# Mutational analysis of a minibinder against a Reichenbachiella polyketide cyclase

Target, a polyketide cyclase from Reichenbachiella: MKEIRTEILIAAPIEVLWRVFIDFESYSDWNSIMTVSGELAVGHRLKLTVNLNGKVSSFRPKLTVIEDQRQVEWVGNLGHRRIFSGNHYFHFLPEGEGQTRFVHGERFSGVFSRGILKKVMDPTEEAFHKFNASLKEYAEDLVI

Starting minibinder, 63 residues: QEEREELKRELREFAKDVLRILERGDGEEELDEIVFEAEDPFDFLQKLARFLRSKGFPVSGIF

Computed backbone of the complex, before any changes:
């Protein structure tokens, strides 16, 4: 299985972290990599933009899992799920009083070679770490 | 050099698989041009996405 999985401990209650995460309009206050718009409802497509070093890419993944204060997942395909598919996930896990373990990953499938996938996964994992760190900083500042 | 030639071979094989999965008998020449022009696999996948959209296929994620 080809997967990126990151996690980070955030010193904020799940309720606070969740509200930050789903407030897409405020992403510009903390998230320098990604913008998100659209309705948070299973079966709907979001509009995402990813900005890495001034290069902007757009995506319209379909929301597949939403569990209030616990998880959000979405899927994107390149023409067909057998060609290239990414299942992007965010999980929110309680970690003692006032803390949340934020798990952020993506599972890839398709007919791509190991070499092709590596060129995609490495910069994607870097972006996930940046996303996580920015979310942590912003959310923790809210609970001081 | 040698890594770049290997990349080209991998991209060509992937392009053939794309046409096979989509059950298309056309588009090989256009995909060969995309393989030739691509700077890296990320760039290739972006160009491929635009090509697939132009042919009416759904492209919803990844890049």
């Amino acid at each position: 299985m080809k997967e990126i999985r990151t996690e980070i401990l955030i010193a904020a209650p799940i309720e606070v972290l969740w509200r930050v995460f789903i407030d897409f309009e405020s992403y510009s206050d903390w998230n320098s990599i990604m913008t998100v718009s659209g309705e948070l409802a299973v079966g709907h497509r979001l509009k995402l933009t990813v900005n890495l070093n001034g290069k902007v890419s757009s995506f319209r993944p379909k929301l597949t899992v939403i569990e209030d204060q616990r998880q959000v997942e979405w899927v994107g395909n390149l023409g067909h799920r057998r060609i290239f598919s990414g299942n992007h996930y965010f999980h929110f896990l309680p970690e003692g009083e006032g803390q949340t373990r934020f798990v952020h990953g993506e599972r890839f499938s398709g007919v791509f070679s190991r070499g092709i996938l590596k060129k995609v996964m490495d910069p994607t994992e870097e972006a996930f770490h940046k996303f996580n760190a920015s979310l942590k900083e912003y959310a923790e500042d809210l609970v001081i | 050099q040698e890594e770049r030639e290997e990349l080209k071979r991998e991209l060509r094989e992937f392009a053939k698989d794309v046409l096979r999965i989509l059950e298309r008998g056309d588009g090989e020449e256009e995909l060969d041009e995309i393989v030739f022009e691509a700077e890296d696999p990320f760039d290739f996948l972006q160009k491929l996405a635009r090509f697939l959209r132009s042919k009416g296929f759904p492209v919803s994620g990844i890049f």

The site centered on a hydrophobic surface formed by target Leu78, Ile83, Phe84, Val111, Phe112, Ile116 and Val120. Binder helices 1 and 3 covered it, while the binder's C-terminal loop hydrogen-bonded to the target backbone at Arg60, Asn77 and Gly79. All structures and effects on binding were computed, not measured.

## Round 1: E10L + L48M + F63M

According to the prediction, E10L + L48M + F63M made the binder far worse at holding the target. Binder Glu10 had hydrogen-bonded to target Ser113, which a leucine side chain cannot do. Binder Leu48 had rested on target Leu78, and binder Phe63 on target Phe84 and Val120. The variant could not be placed reliably, and the starting sequence remained the working design.

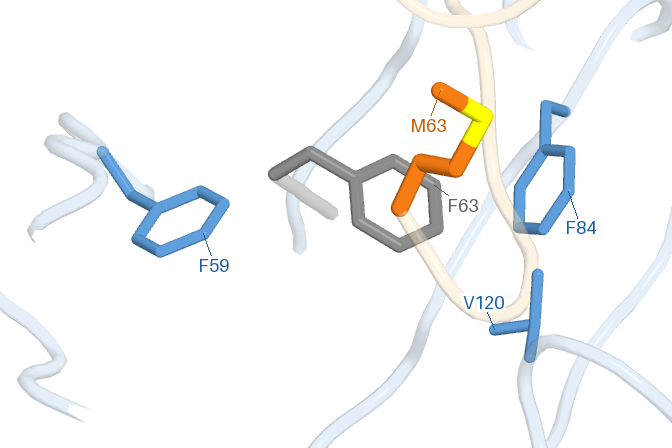
F63M near target Phe59, Phe84 and Val120, with the old side chain gray, the new one orange and target residues blue. In every panel, a dashed line is a polar contact in that particular model; the text follows the consensus of the predictions, so the two can differ.

## Round 2: F57L

The F57L variant's affinity was estimated to be far lower than that of the working design. Binder Phe57 had only grazed target Gly79, so its contacts do not explain the loss of a credible pose. The ring may have supported the binder's own C-terminal loop.

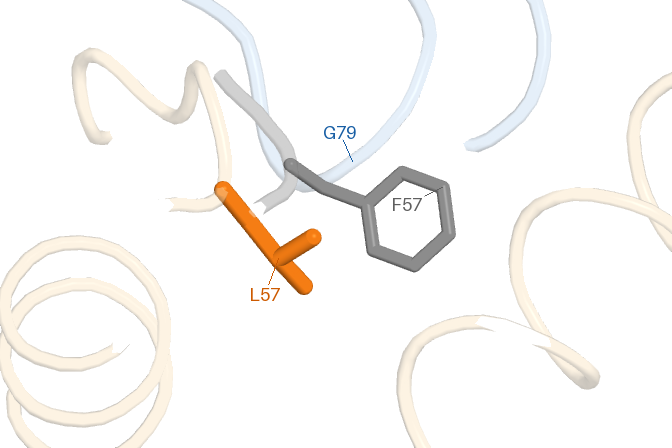
F57L beside target Gly79.

## Round 3: F63L

The predicted effect of F63L on binding was strongly detrimental. The binder's terminal ring had lain against target Phe84 and Val120, and no dependable complex emerged without it. Leucine is also hydrophobic, suggesting that size or aromatic shape mattered here.

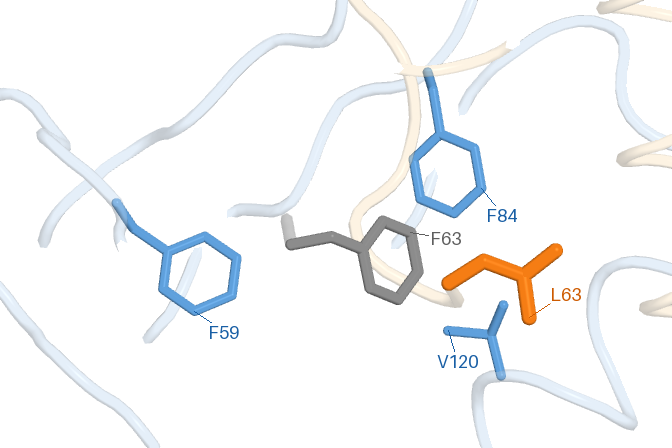
F63L with target Phe59, Phe84 and Val120.

## Round 4: D17N + V18M + S60W + I62F

Variant D17N + V18M + S60W + I62F showed a large loss in computed affinity. Binder Asp17, Val18 and Ile62 had contacted target Val111, Ile83 and Phe84, respectively, while binder Ser60 hydrogen-bonded to target Arg60 and Asn77. Bulky rings may have crowded the loop, but the new pose was too uncertain to tell.

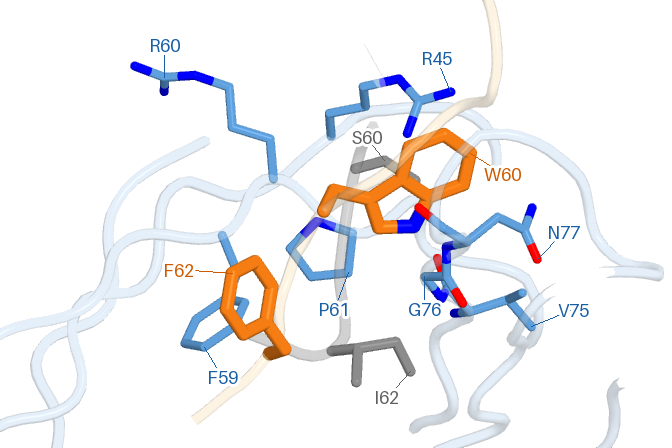
I62F and S60W near target Phe59, Arg60 and Asn77.

## Round 5: L11R + L45Q + F57Y + F63T

In the model, L11R + L45Q + F57Y + F63T left the binder much less able to hold the target. Binder Leu11 had touched target Ile116, and binder Leu45 and Phe63 had shared target Phe84 and Val120. All four replacements added polarity, plausibly a poor match for this greasy surface, and no clear binding mode remained.

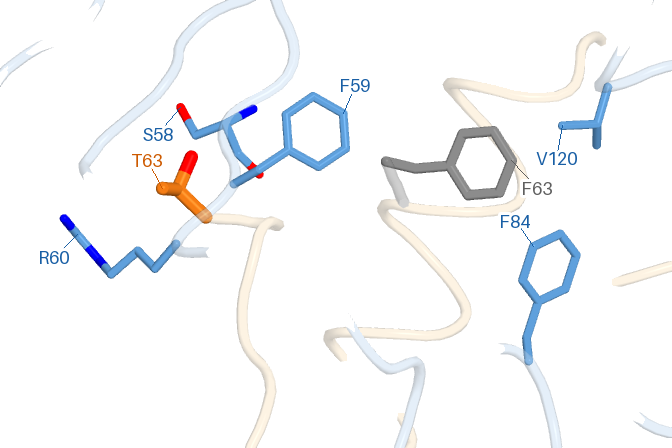
F63T near target Phe59, Phe84 and Val120.

## Round 6: E10L + Q46F + S60T + F63L

The affinity of E10L + Q46F + S60T + F63L was estimated to be far below that of the working design. The variant lacked the side chains that had hydrogen-bonded to target Ser113 and Ser57, and its placement was unresolved. It also contained F63L, already damaging alone, so the other mutations could not be judged.

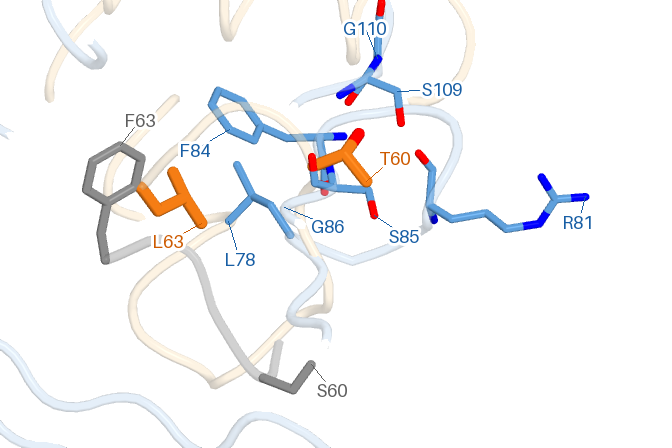
S60T and F63L with target Leu78, Arg81 and Phe84.

## Round 7: V18A + I62V + F63L

The modeled effect of V18A + I62V + F63L on binding was severely detrimental. Each mutation shrank a hydrophobic side chain, at binder position 18 against target Ile83 and at binder positions 62 and 63 against target Phe84. F63L alone could account for the absence of a trustworthy pose.

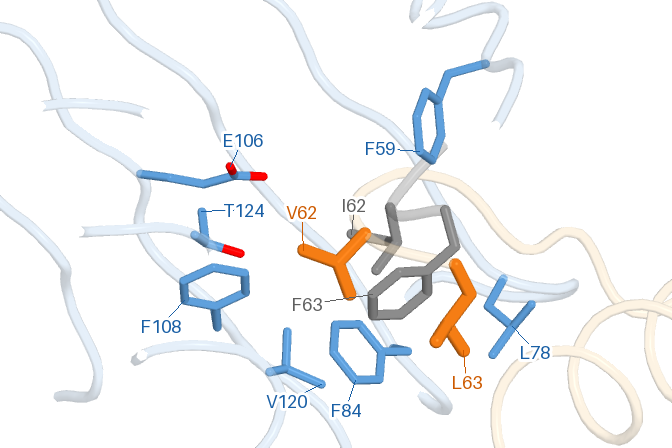
F63L and I62V near target Phe59, Leu78, Phe84 and Val120.

## Round 8: L11M + F42I + F51Y

Variant L11M + F42I + F51Y showed a gain in predicted affinity and became the working design. In helix 3, binder Phe42 had made no persistent contact, whereas Ile42 nestled against target Val120 and Pro123. Binder Met11 touched target Ile116 more lightly than leucine had, and binder position 51 stayed off the interface.

Elsewhere, binder Glu3 gained a salt bridge to target Lys119, and binder Leu7 and Phe14 reached target Gly115 and Leu78, respectively. Binder Ser60 lost its backbone hydrogen bond to target Arg60. The branched isoleucine plausibly suited its nonpolar neighbors, but it was not tested alone.

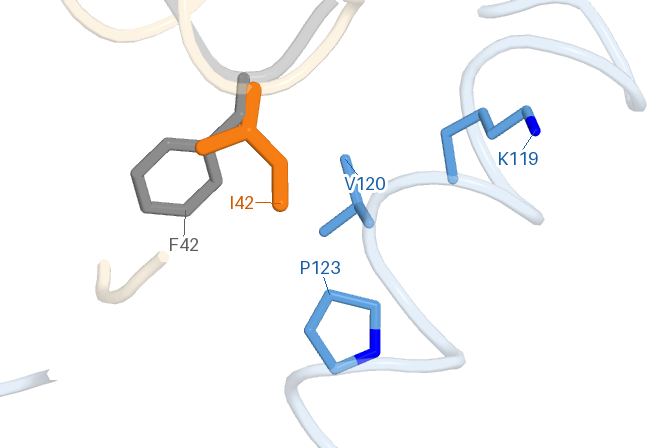
F42I beside target Lys119, Val120 and Pro123.

## Round 9: E10Y + S60A + F63I

According to the prediction, E10Y + S60A + F63I greatly weakened the binder's hold. The mutations removed the carboxylate beside target Ser113, the hydroxyl beside target Asn77 and the ring on target Phe84 and Val120. Any of these could explain why no convincing complex was found.

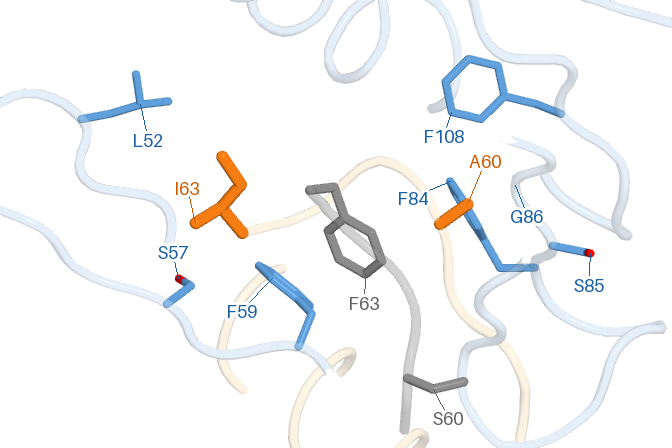
S60A and F63I with target Leu52, Phe59 and Phe84.

## Round 10: S60T

The S60T variant's affinity was estimated to be higher than that of the working design, and it was carried forward. Like serine, binder Thr60 lay against target Arg60 and hydrogen-bonded to the backbone of target Asn77. Binder Phe63 shifted from target Phe84 to Val50 and Leu52, binder Glu10 gained a hydrogen bond to the backbone of target Ile116, and binder Leu48 eased away from target Leu78. Threonine's branch may have steadied the loop while preserving the hydroxyl.

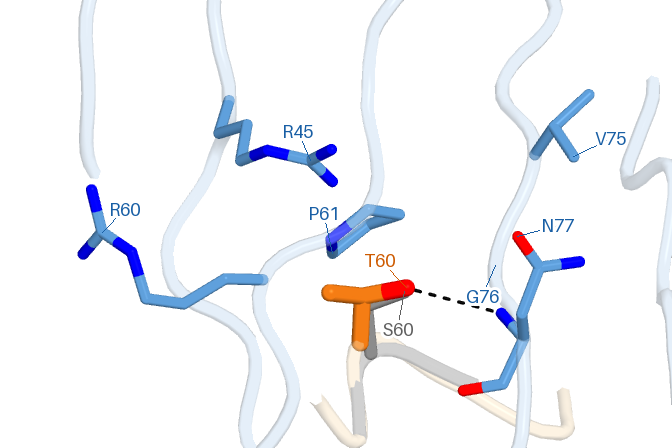
S60T near target Arg45, Arg60 and Asn77.

## Round 11: E10Y + L48W + I62V

The computed effect of E10Y + L48W + I62V on binding was highly unfavorable. Binder Glu10 had hydrogen-bonded to target Ser113 and Ile116, binder Leu48 had brushed target Leu78, and binder Ile62 had met target Phe59. Lost hydrogen bonds or added bulk may have been responsible, though the variant gave no reliable structure to inspect.

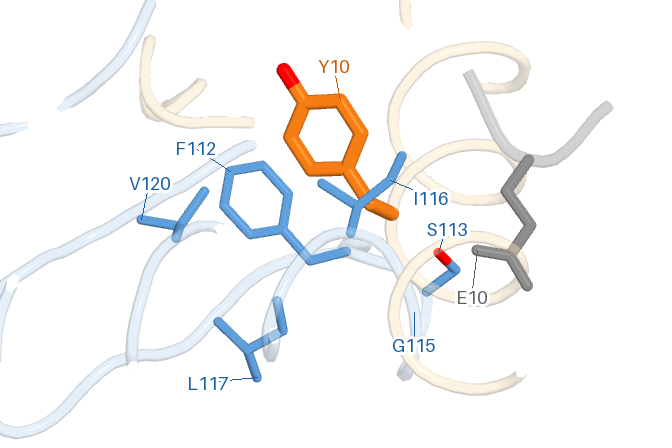
E10Y near target Phe112, Ser113 and Ile116.

## Round 12: L7M + L22V + D40E + P58A

Variant L7M + L22V + D40E + P58A showed a loss in predicted affinity. Binder Met7 gave up leucine's contacts with target Gly115 and Lys119, the shorter binder Val22 scarcely reached target Ile83, and binder Glu40 lost a marginal contact with target Lys55. Binder Ala58 kept the backbone hydrogen bond to target Gly79. The salt bridge to target Lys119 and packing against target Pro123 also disappeared, suggesting a broadly looser interface.

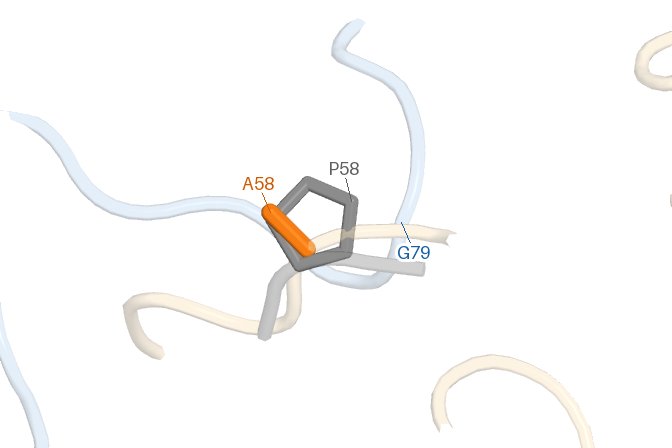
P58A beside target Gly79.

## Round 13: F36L

In the model, F36L made the binder no better or worse at holding the target, and it was not retained. Neither side chain at this helix 2 position engaged the target steadily, which probably explains the tolerance, although binder Phe63 lost contact with target Val50.

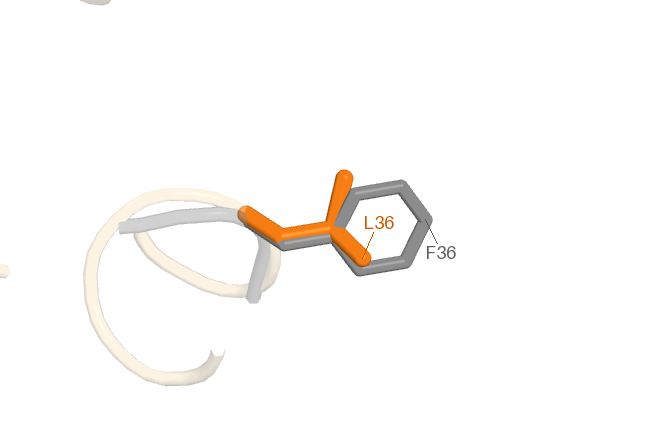
F36L, with no target residue close enough to be drawn.

## Round 14: E10A

The E10A variant's affinity was estimated to be much lower than that of the working design. Alanine cannot reproduce the hydrogen bonds from binder Glu10 to target Ser113 and the backbone of target Ile116, and the binder no longer docked convincingly. Together with the leucine and tyrosine variants, this suggested that the carboxylate anchored helix 1.

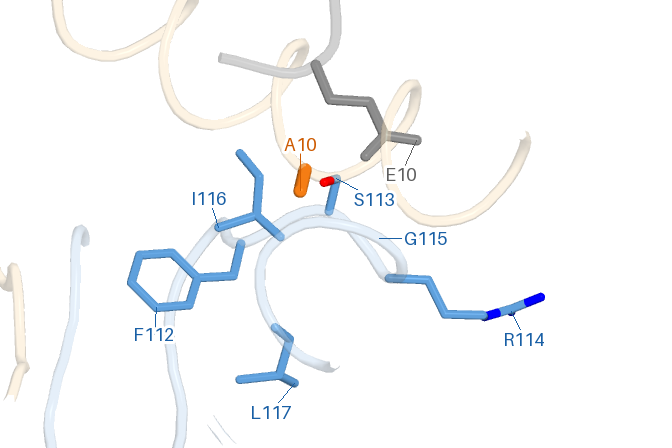
E10A near target Ser113, Gly115 and Ile116.

## Round 15: I42F + Y51F + K55H + T60S

The predicted effect of I42F + Y51F + K55H + T60S on binding was strongly detrimental. Binder Ile42 had touched target Pro123 and binder Thr60 had bonded to target Asn77, while binder Tyr51 and Lys55 had no lasting contacts. Three mutations restored starting residues, possibly undoing earlier gains. That does not fully explain the lack of a defined pose, since the starting design had one.

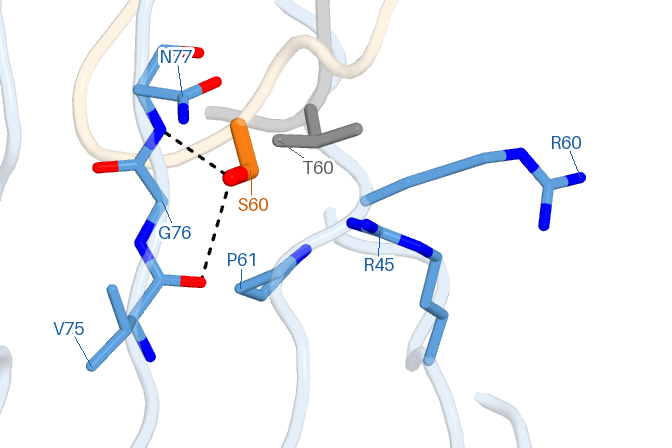
T60S near target Arg45, Arg60 and Asn77.

## Round 16: L22E

Variant L22E showed a large drop in computed affinity. Binder Leu22, in helix 1, had leaned on target Ile83. Burying a charge against that nonpolar side chain would probably be costly, consistent with the failure to place this variant securely.

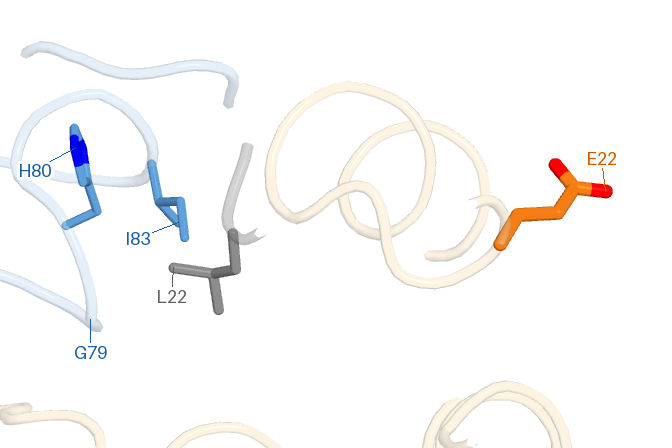
L22E beside target Gly79, His80 and Ile83.

## Round 17: L45W

According to the prediction, L45W made the binder worse at holding the target. Binder Leu45 had contacted target Phe112, and tryptophan additionally reached target Leu78, Phe84 and Ile116, while binder Leu7 left target Gly115. Broader contact thus did not help, perhaps because the large ring disturbed the neighboring fit.

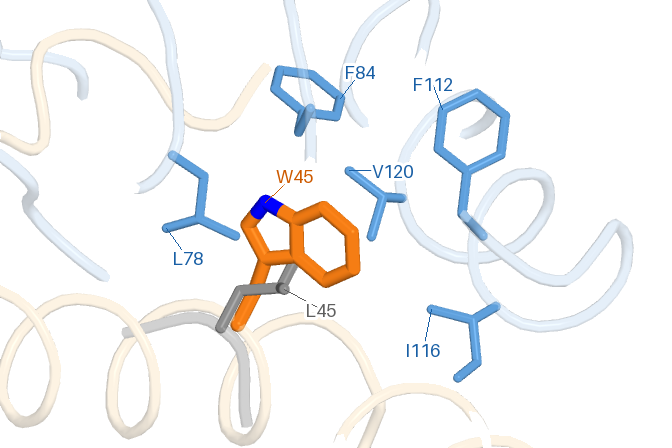
L45W among target Leu78, Phe84, Phe112, Ile116 and Val120.

## Round 18: V18A + E39D + R50E + V59D

The affinity of V18A + E39D + R50E + V59D was estimated to be higher than that of the working design, and the mutations were kept. Binder Val59 had rested on target Leu78, whereas Asp59 formed salt bridges with target Arg45 and Arg60 and a backbone hydrogen bond with the latter. Binder Ala18 still touched target Ile83, binder Asp39 lost glutamate's salt bridge to target Lys55, and binder position 50 remained off the interface.

Packing increased on target Phe84 and Ile116, while earlier hydrogen bonds to target Ser57, Gly79 and Ile116 were lost. Charge pairing by binder Asp59 was a likely contributor, although no variant isolated it.

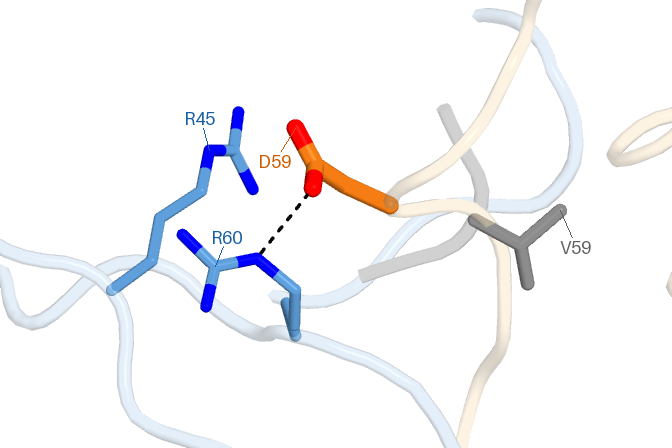
V59D beside target Arg45 and Arg60.

## Final design and target preferences

The best design came from round 18 and was predicted to bind far better than the start. It carried L11M + V18A + E39D + F42I + R50E + F51Y + V59D + S60T.

Final sequence: QEEREELKREMREFAKDALRILERGDGEEELDEIVFEADDPIDFLQKLAEYLRSKGFPDTGIF

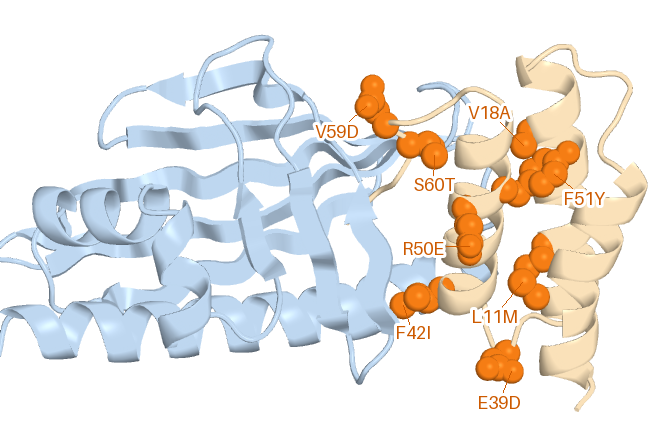
The final complex, with the target pale blue, the binder pale orange and side chains that differ from the start as orange spheres.

The predictions favored nonpolar cover for the target's hydrophobic surface, supplied by binder Phe14, Ile21 and Leu22 in helix 1 and Pro41, Ile42, Leu45, Leu48 and Leu52 in helix 3. They also favored phenylalanine at binder positions 57 and 63, the latter finishing in a pocket that included target Val50, Leu52, Phe59 and Phe128. The preferred polar residues were binder Glu10 at target Ser113, binder Thr60 along the backbone of target Asn77 and, less certainly, binder Asp59 at target Arg45 and Arg60.

The changes to avoid in the binder, by these predictions, were removing the carboxylate at position 10, placing an acid at 22, enlarging 45 to tryptophan, and exchanging the ring at 57 or 63 for leucine.